The target is a bacterial ABM domain-containing protein.

Target sequence: MAELNAHSDRMVFIVNCKVKDTESFKTWTKDRAAKYVYDLKETNSISYEWHISEDGTEATLIEAFVDSDSMMVRLANHGASPLAAEVHDHVEMTSVLVLGNAKQDAIEALSAWGATFHSHHAGYNREIVGPR

Starting minibinder sequence: MPIDLAELKKILEELKARVSDPAMKELFSRLLRIASAAEKGSDDFSEEDLFEIIAELAERRGIEVPRRSYSLQELLSMIISFLIMAYVELRESQ

A model of the two together, with the target as the first chain:
Amino acid sequence: MAELNAHSDRMVFIVNCKVKDTESFKTWTKDRAAKYVYDLKETNSISYEWHISEDGTEATLIEAFVDSDSMMVRLANHGASPLAAEVHDHVEMTSVLVLGNAKQDAIEALSAWGATFHSHHAGYNREIVGPR
Amino acid sequence: MPIDLAELKKILEELKARVSDPAMKELFSRLLRIASAAEKGSDDFSEEDLFEIIAELAERRGIEVPRRSYSLQELLSMIISFLIMAYVELRESQ
């Protein structure tokens, strides 16, 4: 059971995007990108989810991780994958937001993308767990 | 979204200082020259040269980058992805 206002190492990585071509983006995210990342079986990556605006022209990728080091491993695996180039066929990244108590190495590395960082402050998380 | 060239240069300087492979040091040096030129608004580099550096970094990992037109911002974003990978590898080797 999650405690109210407990210390949290959980990280959230949010990328907002403009979609270059709605139909190809929908196919690529569902059939290629999400499947590729899912099949890596990264045990400390909690979620990887693409969200799309009603008109299909904007999208948000949200990823969650158990801690700052796990976020960096996921991002390193992205750089080591064909998706690092492929993503630019489908979206233009417009903002990067990092939520949680990021370690200094993450702040240093991710600042090059112009990321904004907000530290964990308060609340709770009762994240759904189990097979989906 | 604008790539922060000053922050990119900081990462490149750190990685160049820490890697032992002379070929990687040279690739990071070439990237530093390009980042400095881009920061000044100079045309003293070609996007083709930047793509070839990315292709070489990818090839060292067994990754093929499709040859097509990429914007400068897309090329720089791909470079940052490779730098994060290198950063994590150096941390894991300690």
């Amino acid at each position: 059971m999650a405690e109210l206002n407990a210390h949290s190492d959980r990280m959230v990585f949010i990328v907002n995007c403009k979609v270059k071509d709605t139909e190809s983006f929908k196919t690529w995210t569902k059939d290629r990108a999400a499947k590729y990342v899912y099949d890596l079986k990264e045990t400390n990556s909690i979620s990887y989810e693409w969200h799309i605006s009603e008109d299909g022209t904007e999208a948000t990728l949200i990823e969650a991780f158990v801690d700052s080091d796990s976020m960096m491993v996921r991002l390193a695996n992205h750089g080591a994958s064909p998706l690092a180039a492929e993503v630019h066929d489908h979206v233009e990244m417009t903002s990067v937001l990092v939520l949680g108590n990021a370690k200094q190495d993450a702040i240093e590395a991710l600042s090059a993308w112009g990321a904004t960082f907000h530290s964990h402050h308060a609340g709770y998380n009762r994240e759904i767990v189990g097979p989906r | 979204m604008p790539i922060d060239l000053a922050e990119l240069k900081k990462i490149l300087e750190e990685l160049k200082a820490r890697v032992s492979d002379p070929a990687m040091k040279e690739l990071f040096s070439r990237l530093l020259r390009i980042a400095s030129a881009a920061e000044k608004g100079s045309d003293d580099f070609s996007e083709e040269d930047l793509f070839e550096i990315i292709a070489e970094l990818a090839e060292r990992r067994g990754i093929e980058v499709p040859r097509r037109s990429y914007s400068l911002q897309e090329l720089l974003s791909m470079i940052i992805s490779f730098l994060i990978m290198a950063y994590v590898e150096l941390r894991e080797s300690q």

All structures and effects on binding described here are computed with a model rather than measured.

The first design makes the substitution p.Glu14Asn in helix 1 of the binder, and computed binding goes up. The original glutamate sits close to the target's Glu108, pairing like charges. The neutral asparagine only grazes that residue, so the gain probably comes from relieving repulsion. Binder Val88 also picks up contact with target Val73. This design becomes the template, the best so far, on which new designs are built and against which they are compared.

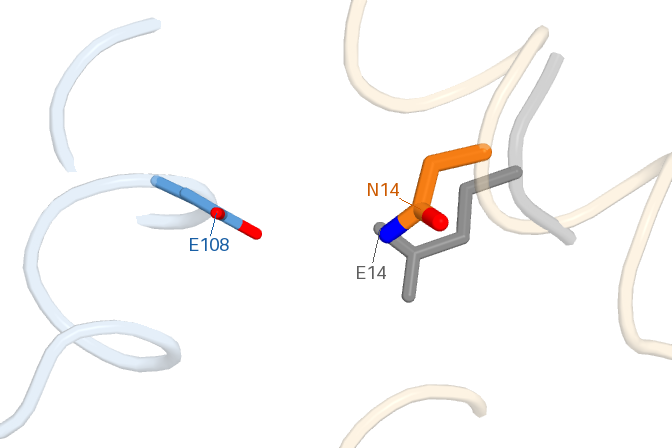
The p.Glu14Asn site beside target Glu108, with the old side chain in gray, the new one in orange and the target in blue. Throughout, dashed lines are the polar contacts of just the one model drawn; the text goes by what most predictions agree on, which may be fewer bonds.

With p.Ile63Thr, in a binder loop, computed binding is essentially unchanged. Isoleucine rests against target Ala80, whereas the smaller, more polar threonine just brushes Ala80 and Ser81. The isoleucine's packing appears dispensable, but the template stays as it is.

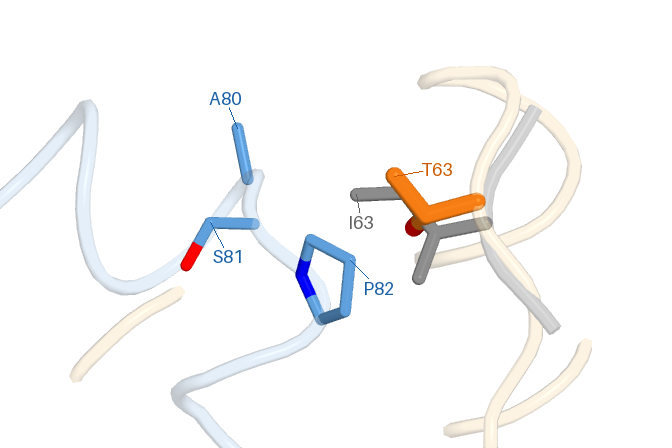
The p.Ile63Thr site with target Ala80, Ser81 and Pro82.

The combination p.Pro2Val + p.Ile63Thr + p.Arg91Lys comes out level in the prediction. Neither residue at binder position 2 holds a contact, and Thr63 again touches only lightly. In helix 4, lysine keeps the arginine's salt bridge to target Asp69 and adds one to Asp105, but it also approaches the target's positive Lys103, which may offset the gain.

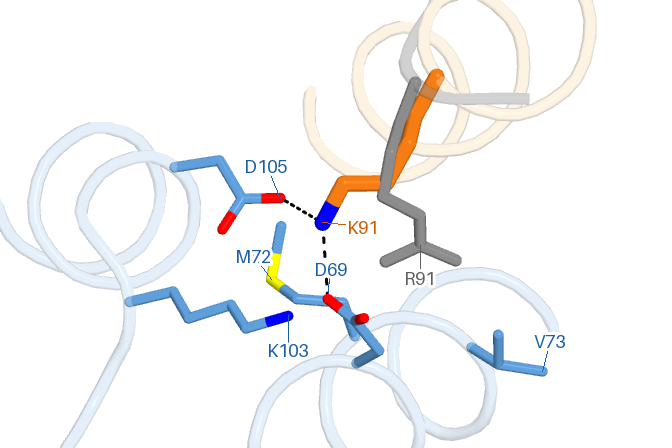
The p.Arg91Lys site with target Asp69, Lys103 and Asp105.

The design p.Tyr70Arg + p.Glu74Arg + p.Arg91Glu is a far poorer predicted binder. Loop position 70 loses its light touch on target Ala85. In helix 4, Arg74 turns a salt bridge with target Lys20 into a meeting of positive charges, although it pairs with Asp89 and hydrogen-bonds to the His88 backbone. Glu91 pairs with target Lys103 but faces the acidic Asp69 and Asp105. Mismatched charge is a plausible cause, though no single substitution can be blamed.

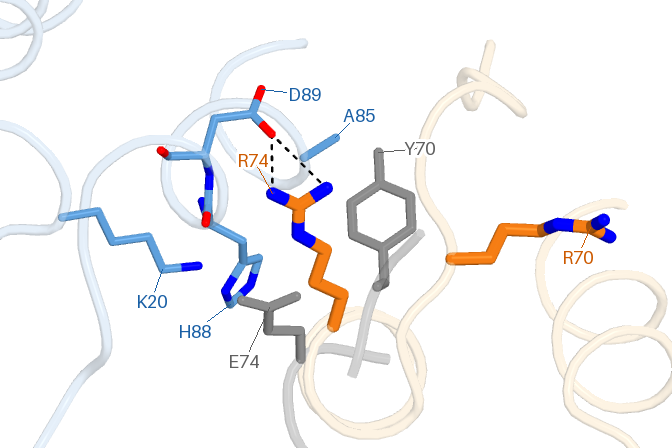
The p.Tyr70Arg + p.Glu74Arg sites with target Lys20, Ala85, His88 and Asp89.

Near the binder's N-terminus, p.Met1Ser + p.Ile3Val + p.Glu7Pro sends computed binding down. Met1 lay along target residues Met93 to Val96 and, like Ile3, against Trp113; their smaller replacements make no lasting contact. Pro7 keeps target Ser111 but loses Ala112, and binder Asp4 loses its backbone hydrogen bond to Ala112. The whole segment seems to loosen, perhaps partly because proline can disturb a helix.

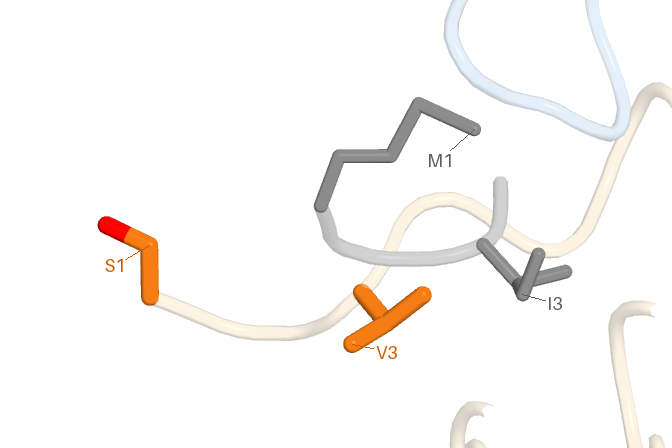
The p.Met1Ser + p.Ile3Val sites, with the old binder laid onto the new pose.

On its own, p.Pro2Val leaves the design about as likely to bind, by the model. Proline has no stable partner here, and valine merely skims target Trp113 and Gly114, suggesting that this loop position contributes little.

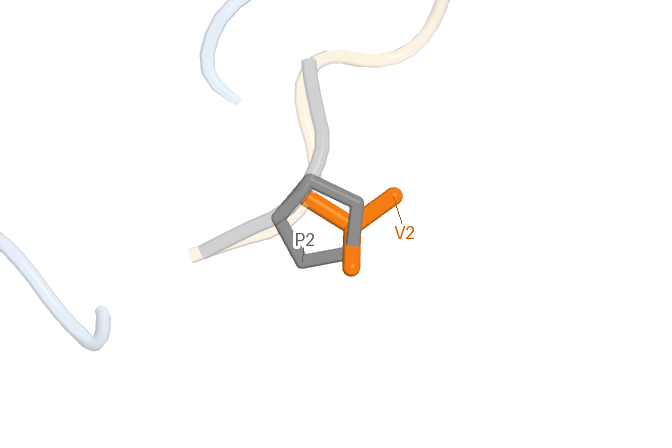
The p.Pro2Val site on the binder.

Computed binding holds steady with p.Asp4Gly + p.Ile11Thr + p.Arg91Glu. Gly4 preserves the backbone hydrogen bond to target Ala112, which needs no side chain. In helix 1, Thr11 trades packing against target Glu108 and Ala109 for a hydrogen bond to the Glu108 backbone. Glu91 again pairs with target Lys103 beside the aspartates. Its tolerance here points toward positions 70 and 74 as the source of the earlier large drop, although compensation is possible.

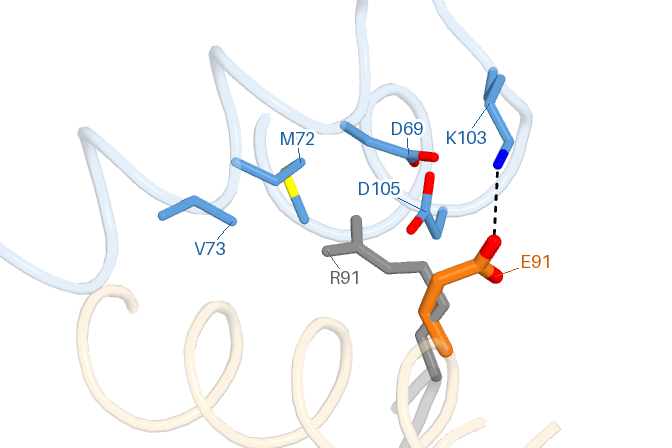
The p.Arg91Glu site with target Asp69, Lys103 and Asp105.

The helix 4 substitution p.Val88Thr comes out behind in the prediction. Valine nestles against target Met72, Val73 and Ala76, while threonine retains only Ala76. Nearby, binder Ile84 and Tyr87 lose contact with target Leu110 and Ala109, respectively. Valine and threonine have nearly the same shape, so the likely cost is placing a hydroxyl group on a hydrophobic patch.

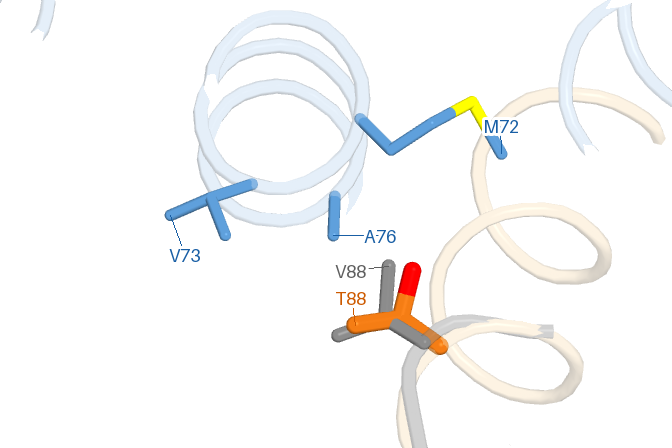
The p.Val88Thr site with target Met72, Val73 and Ala76.

The p.Met1Glu design is a comparable predicted binder to the template. Glutamate gives up methionine's backbone hydrogen bond to target Met93 and its packing along Met93 to Val96 and on Trp113. The contacts do not explain why this costs so little, but the result suggests that losing Met1 was not the sole cause of the earlier N-terminal setback.

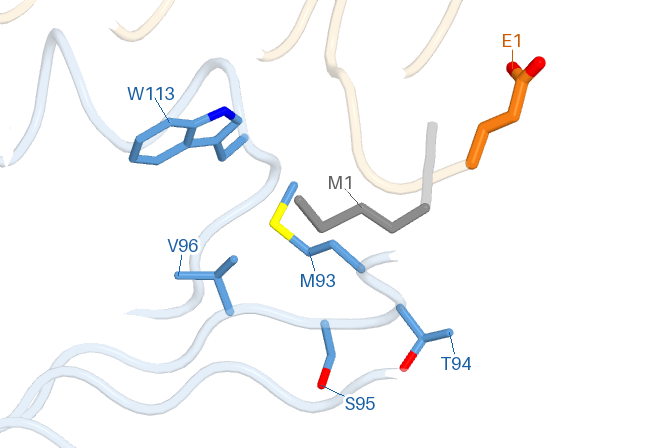
The p.Met1Glu site with target Met93 to Val96 and Trp113.

In helix 4, p.Met85Val makes no appreciable difference to computed binding. Valine reaches the same target residues as methionine, namely Ala76, Gly79 and Ala80, so a long side chain seems unnecessary here. The template still carries only p.Glu14Asn.

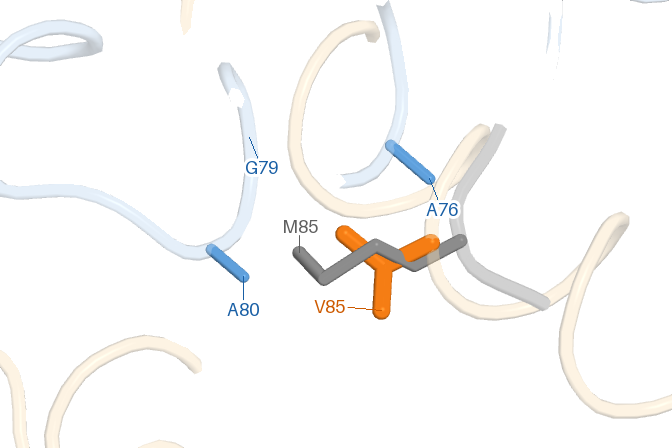
The p.Met85Val site with target Ala76, Gly79 and Ala80.

Combining p.Ile63Thr + p.Ser81Gly + p.Met85Val gives a better predicted binder. Thr63 now hydrogen-bonds to the backbone of target Ala80 and leans on Pro82, while binder Arg61 gains contact with Ala80. In helix 4, Gly81 lightly touches target Gly79 and Trp113, much as serine did, and Val85 packs only against Ala76.

The substitutions at 63 and 85 were each neutral alone, so the gain appears to need Gly81 or the combination. Removing the serine side chain may let the surfaces settle together differently, but glycine is not tested separately. All three substitutions join the template.

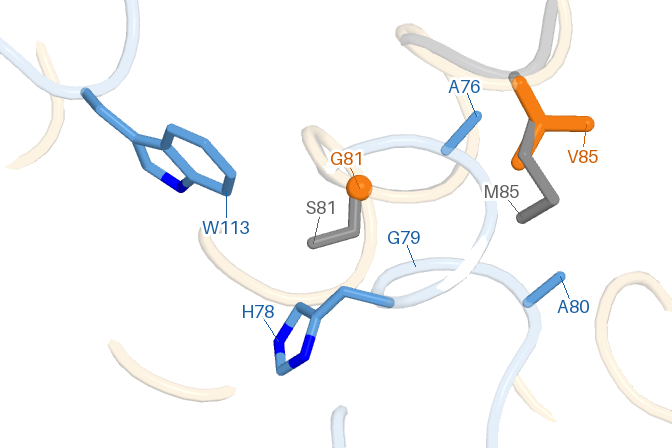
The p.Ser81Gly + p.Met85Val sites with target Ala76, His78, Gly79, Ala80 and Trp113.

Against this new template, p.Pro2Val + p.Ile3Val + p.Arg91Lys draws even in the prediction. Both valines barely reach the target, and the packing of binder Ile3 against target Trp113 is lost. Lys91 repeats its mixed arrangement, attracted to target Asp69 and Asp105 but close to Lys103, again with no evident advantage over arginine.

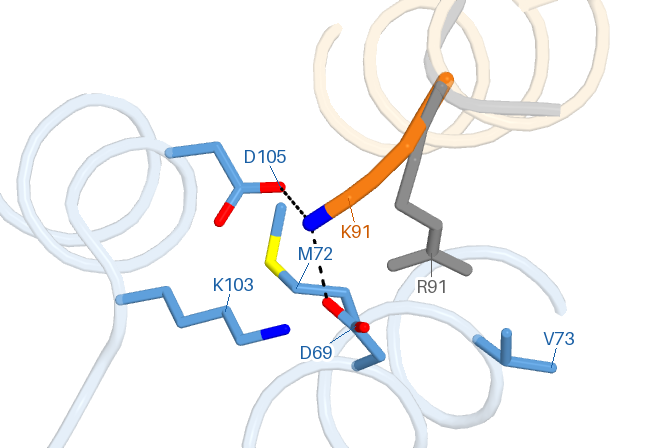
The p.Arg91Lys site among target Asp69, Met72, Val73, Lys103 and Asp105.

By the model, p.Glu7Gln + p.Ile11Tyr + p.Phe82Leu is neither more nor less likely to bind. Gln7 holds target Ser111 but lets go of Ala112, and Tyr11 covers Glu108 and Ala109 as isoleucine did. Position 82 in helix 4 remains at the fringe, near target Gly79. These sites seem to accept varied side chains.

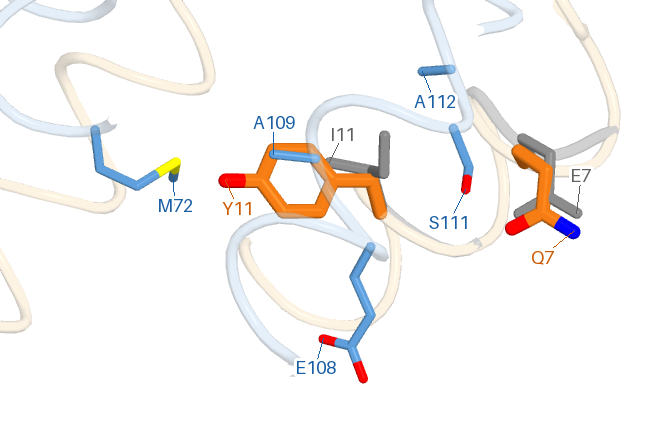
The p.Glu7Gln + p.Ile11Tyr sites with target Glu108, Ala109, Ser111 and Ala112.

For p.Arg61Ala + p.Ile80Leu + p.Val85Ile, computed binding stays about the same. Shortening residue 61 in helix 3 removes most of its contact with target Ala80, while Ile85 extends to Gly79 and Ala80. Leu80 sits against target Ala112 and Trp113 just as isoleucine did, consistent with a conservative hydrophobic exchange.

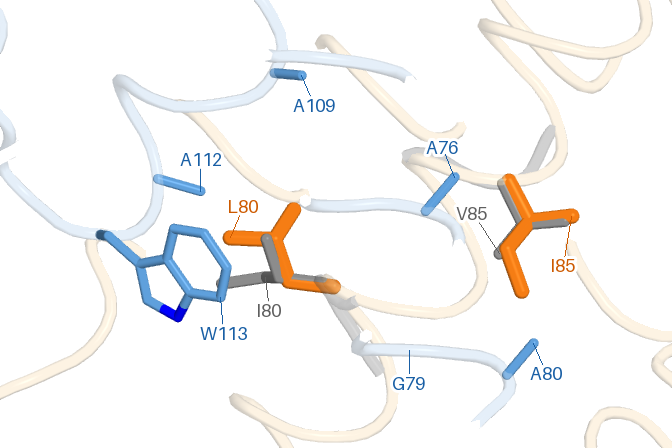
The p.Ile80Leu + p.Val85Ile sites with target Ala76, Gly79, Ala80, Ala112 and Trp113.

The prediction puts p.Arg61Gln + p.Phe82Gln + p.Val85Leu on a par with the template. Gln61 and Leu85 maintain the contacts with target Ala80 and Ala76, respectively. Gln82 replaces a glancing touch with a hydrogen bond to the backbone of target Gly79. Such a bond may bring little net benefit, since polar groups must give up water to form it.

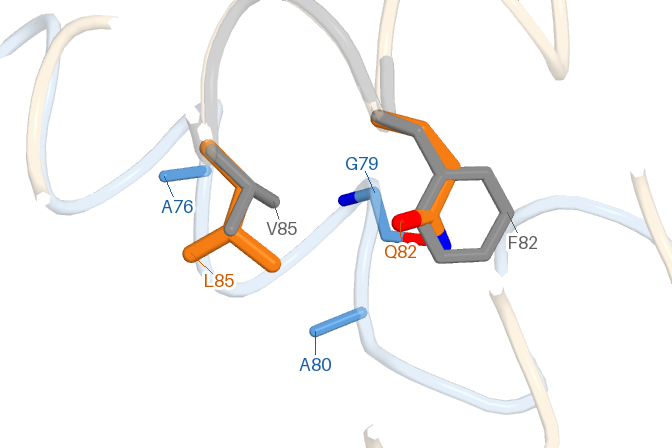
The p.Phe82Gln + p.Val85Leu sites with target Ala76, Gly79 and Ala80.

The design p.Glu7Phe + p.Val65Leu + p.Gly81Val is less likely to bind, by the model. Phe7 and loop residue Leu65 keep their predecessors' contacts. Val81 presses against target His78, Gly79 and Trp113, while binder Ile84 loses Trp113 and Thr63 loses its hydrogen bond to Ala80. Bulk at position 81 may wedge the surfaces apart, which would fit the earlier gain with glycine, though the other substitutions could contribute.

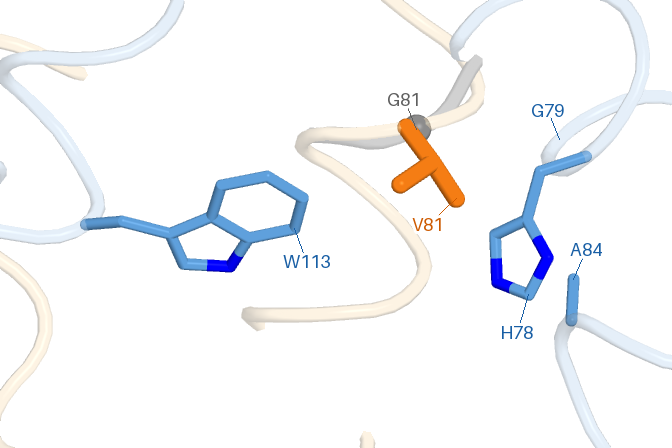
The p.Gly81Val site with target His78, Gly79, Ala84 and Trp113.

With p.Asp4Asn + p.Ile11Leu + p.Ala86Val, the design is an equivalent predicted binder. Asn4 retains the backbone hydrogen bond to target Ala112, Leu11 keeps Ala109 but not Glu108, and position 86 in helix 4 has no consistent partner either way. Binder Thr63 loses its hydrogen bond here too, so that bond seems not to be essential, although a new salt bridge from Arg91 to target Asp105 may compensate. The template is retained.

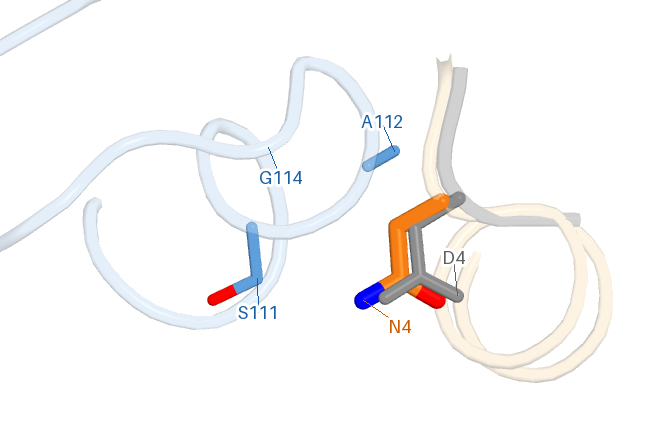
The p.Asp4Asn site with target Ser111, Ala112 and Gly114.

The best design overall carries p.Glu14Asn + p.Ile63Thr + p.Ser81Gly + p.Met85Val. It is a far better predicted binder than the starting sequence, and its interface is modelled with confidence.

Final sequence: MPIDLAELKKILENLKARVSDPAMKELFSRLLRIASAAEKGSDDFSEEDLFEIIAELAERRGTEVPRRSYSLQELLSMIIGFLIVAYVELRESQ

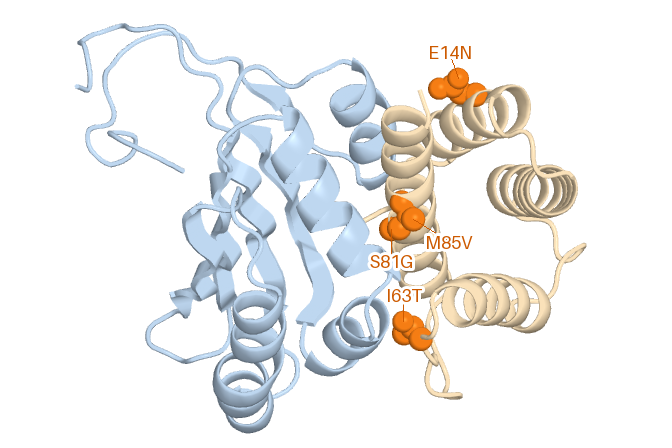
The whole final complex, with the target in pale blue, the binder in pale orange and the side chains that differ from the start as orange spheres.

For this target, the predictions favor a binder whose helix 4 presents a hydrophobic face. Binder Met78 meets target Ala85 and His88, Ile80 and Ile84 meet Trp113, and Tyr87 and Val88 meet Met72. The clearest evidence is at position 88, where nonpolar valine is preferred to threonine. Position 85 accepts several hydrophobic side chains, whereas position 81 appears best kept tiny, with glycine favored in the company of Thr63 and Val85.

Around that face, the predictions favor compatible charges: a neutral residue at binder position 14 beside target Glu108, and probably an acidic one at 74 opposite target Lys20, with Tyr70 retained. Binder position 91 faces mixed charges and is more forgiving. The N-terminal segment tolerates many substitutions, and the tolerated ones all preserve the backbone hydrogen bond from position 4 to target Ala112. The changes to avoid are an acid at 14, polarity at 88, probably bulk at 81, arginines at 70 and 74 together, and combinations that peel the N-terminal segment away from the target.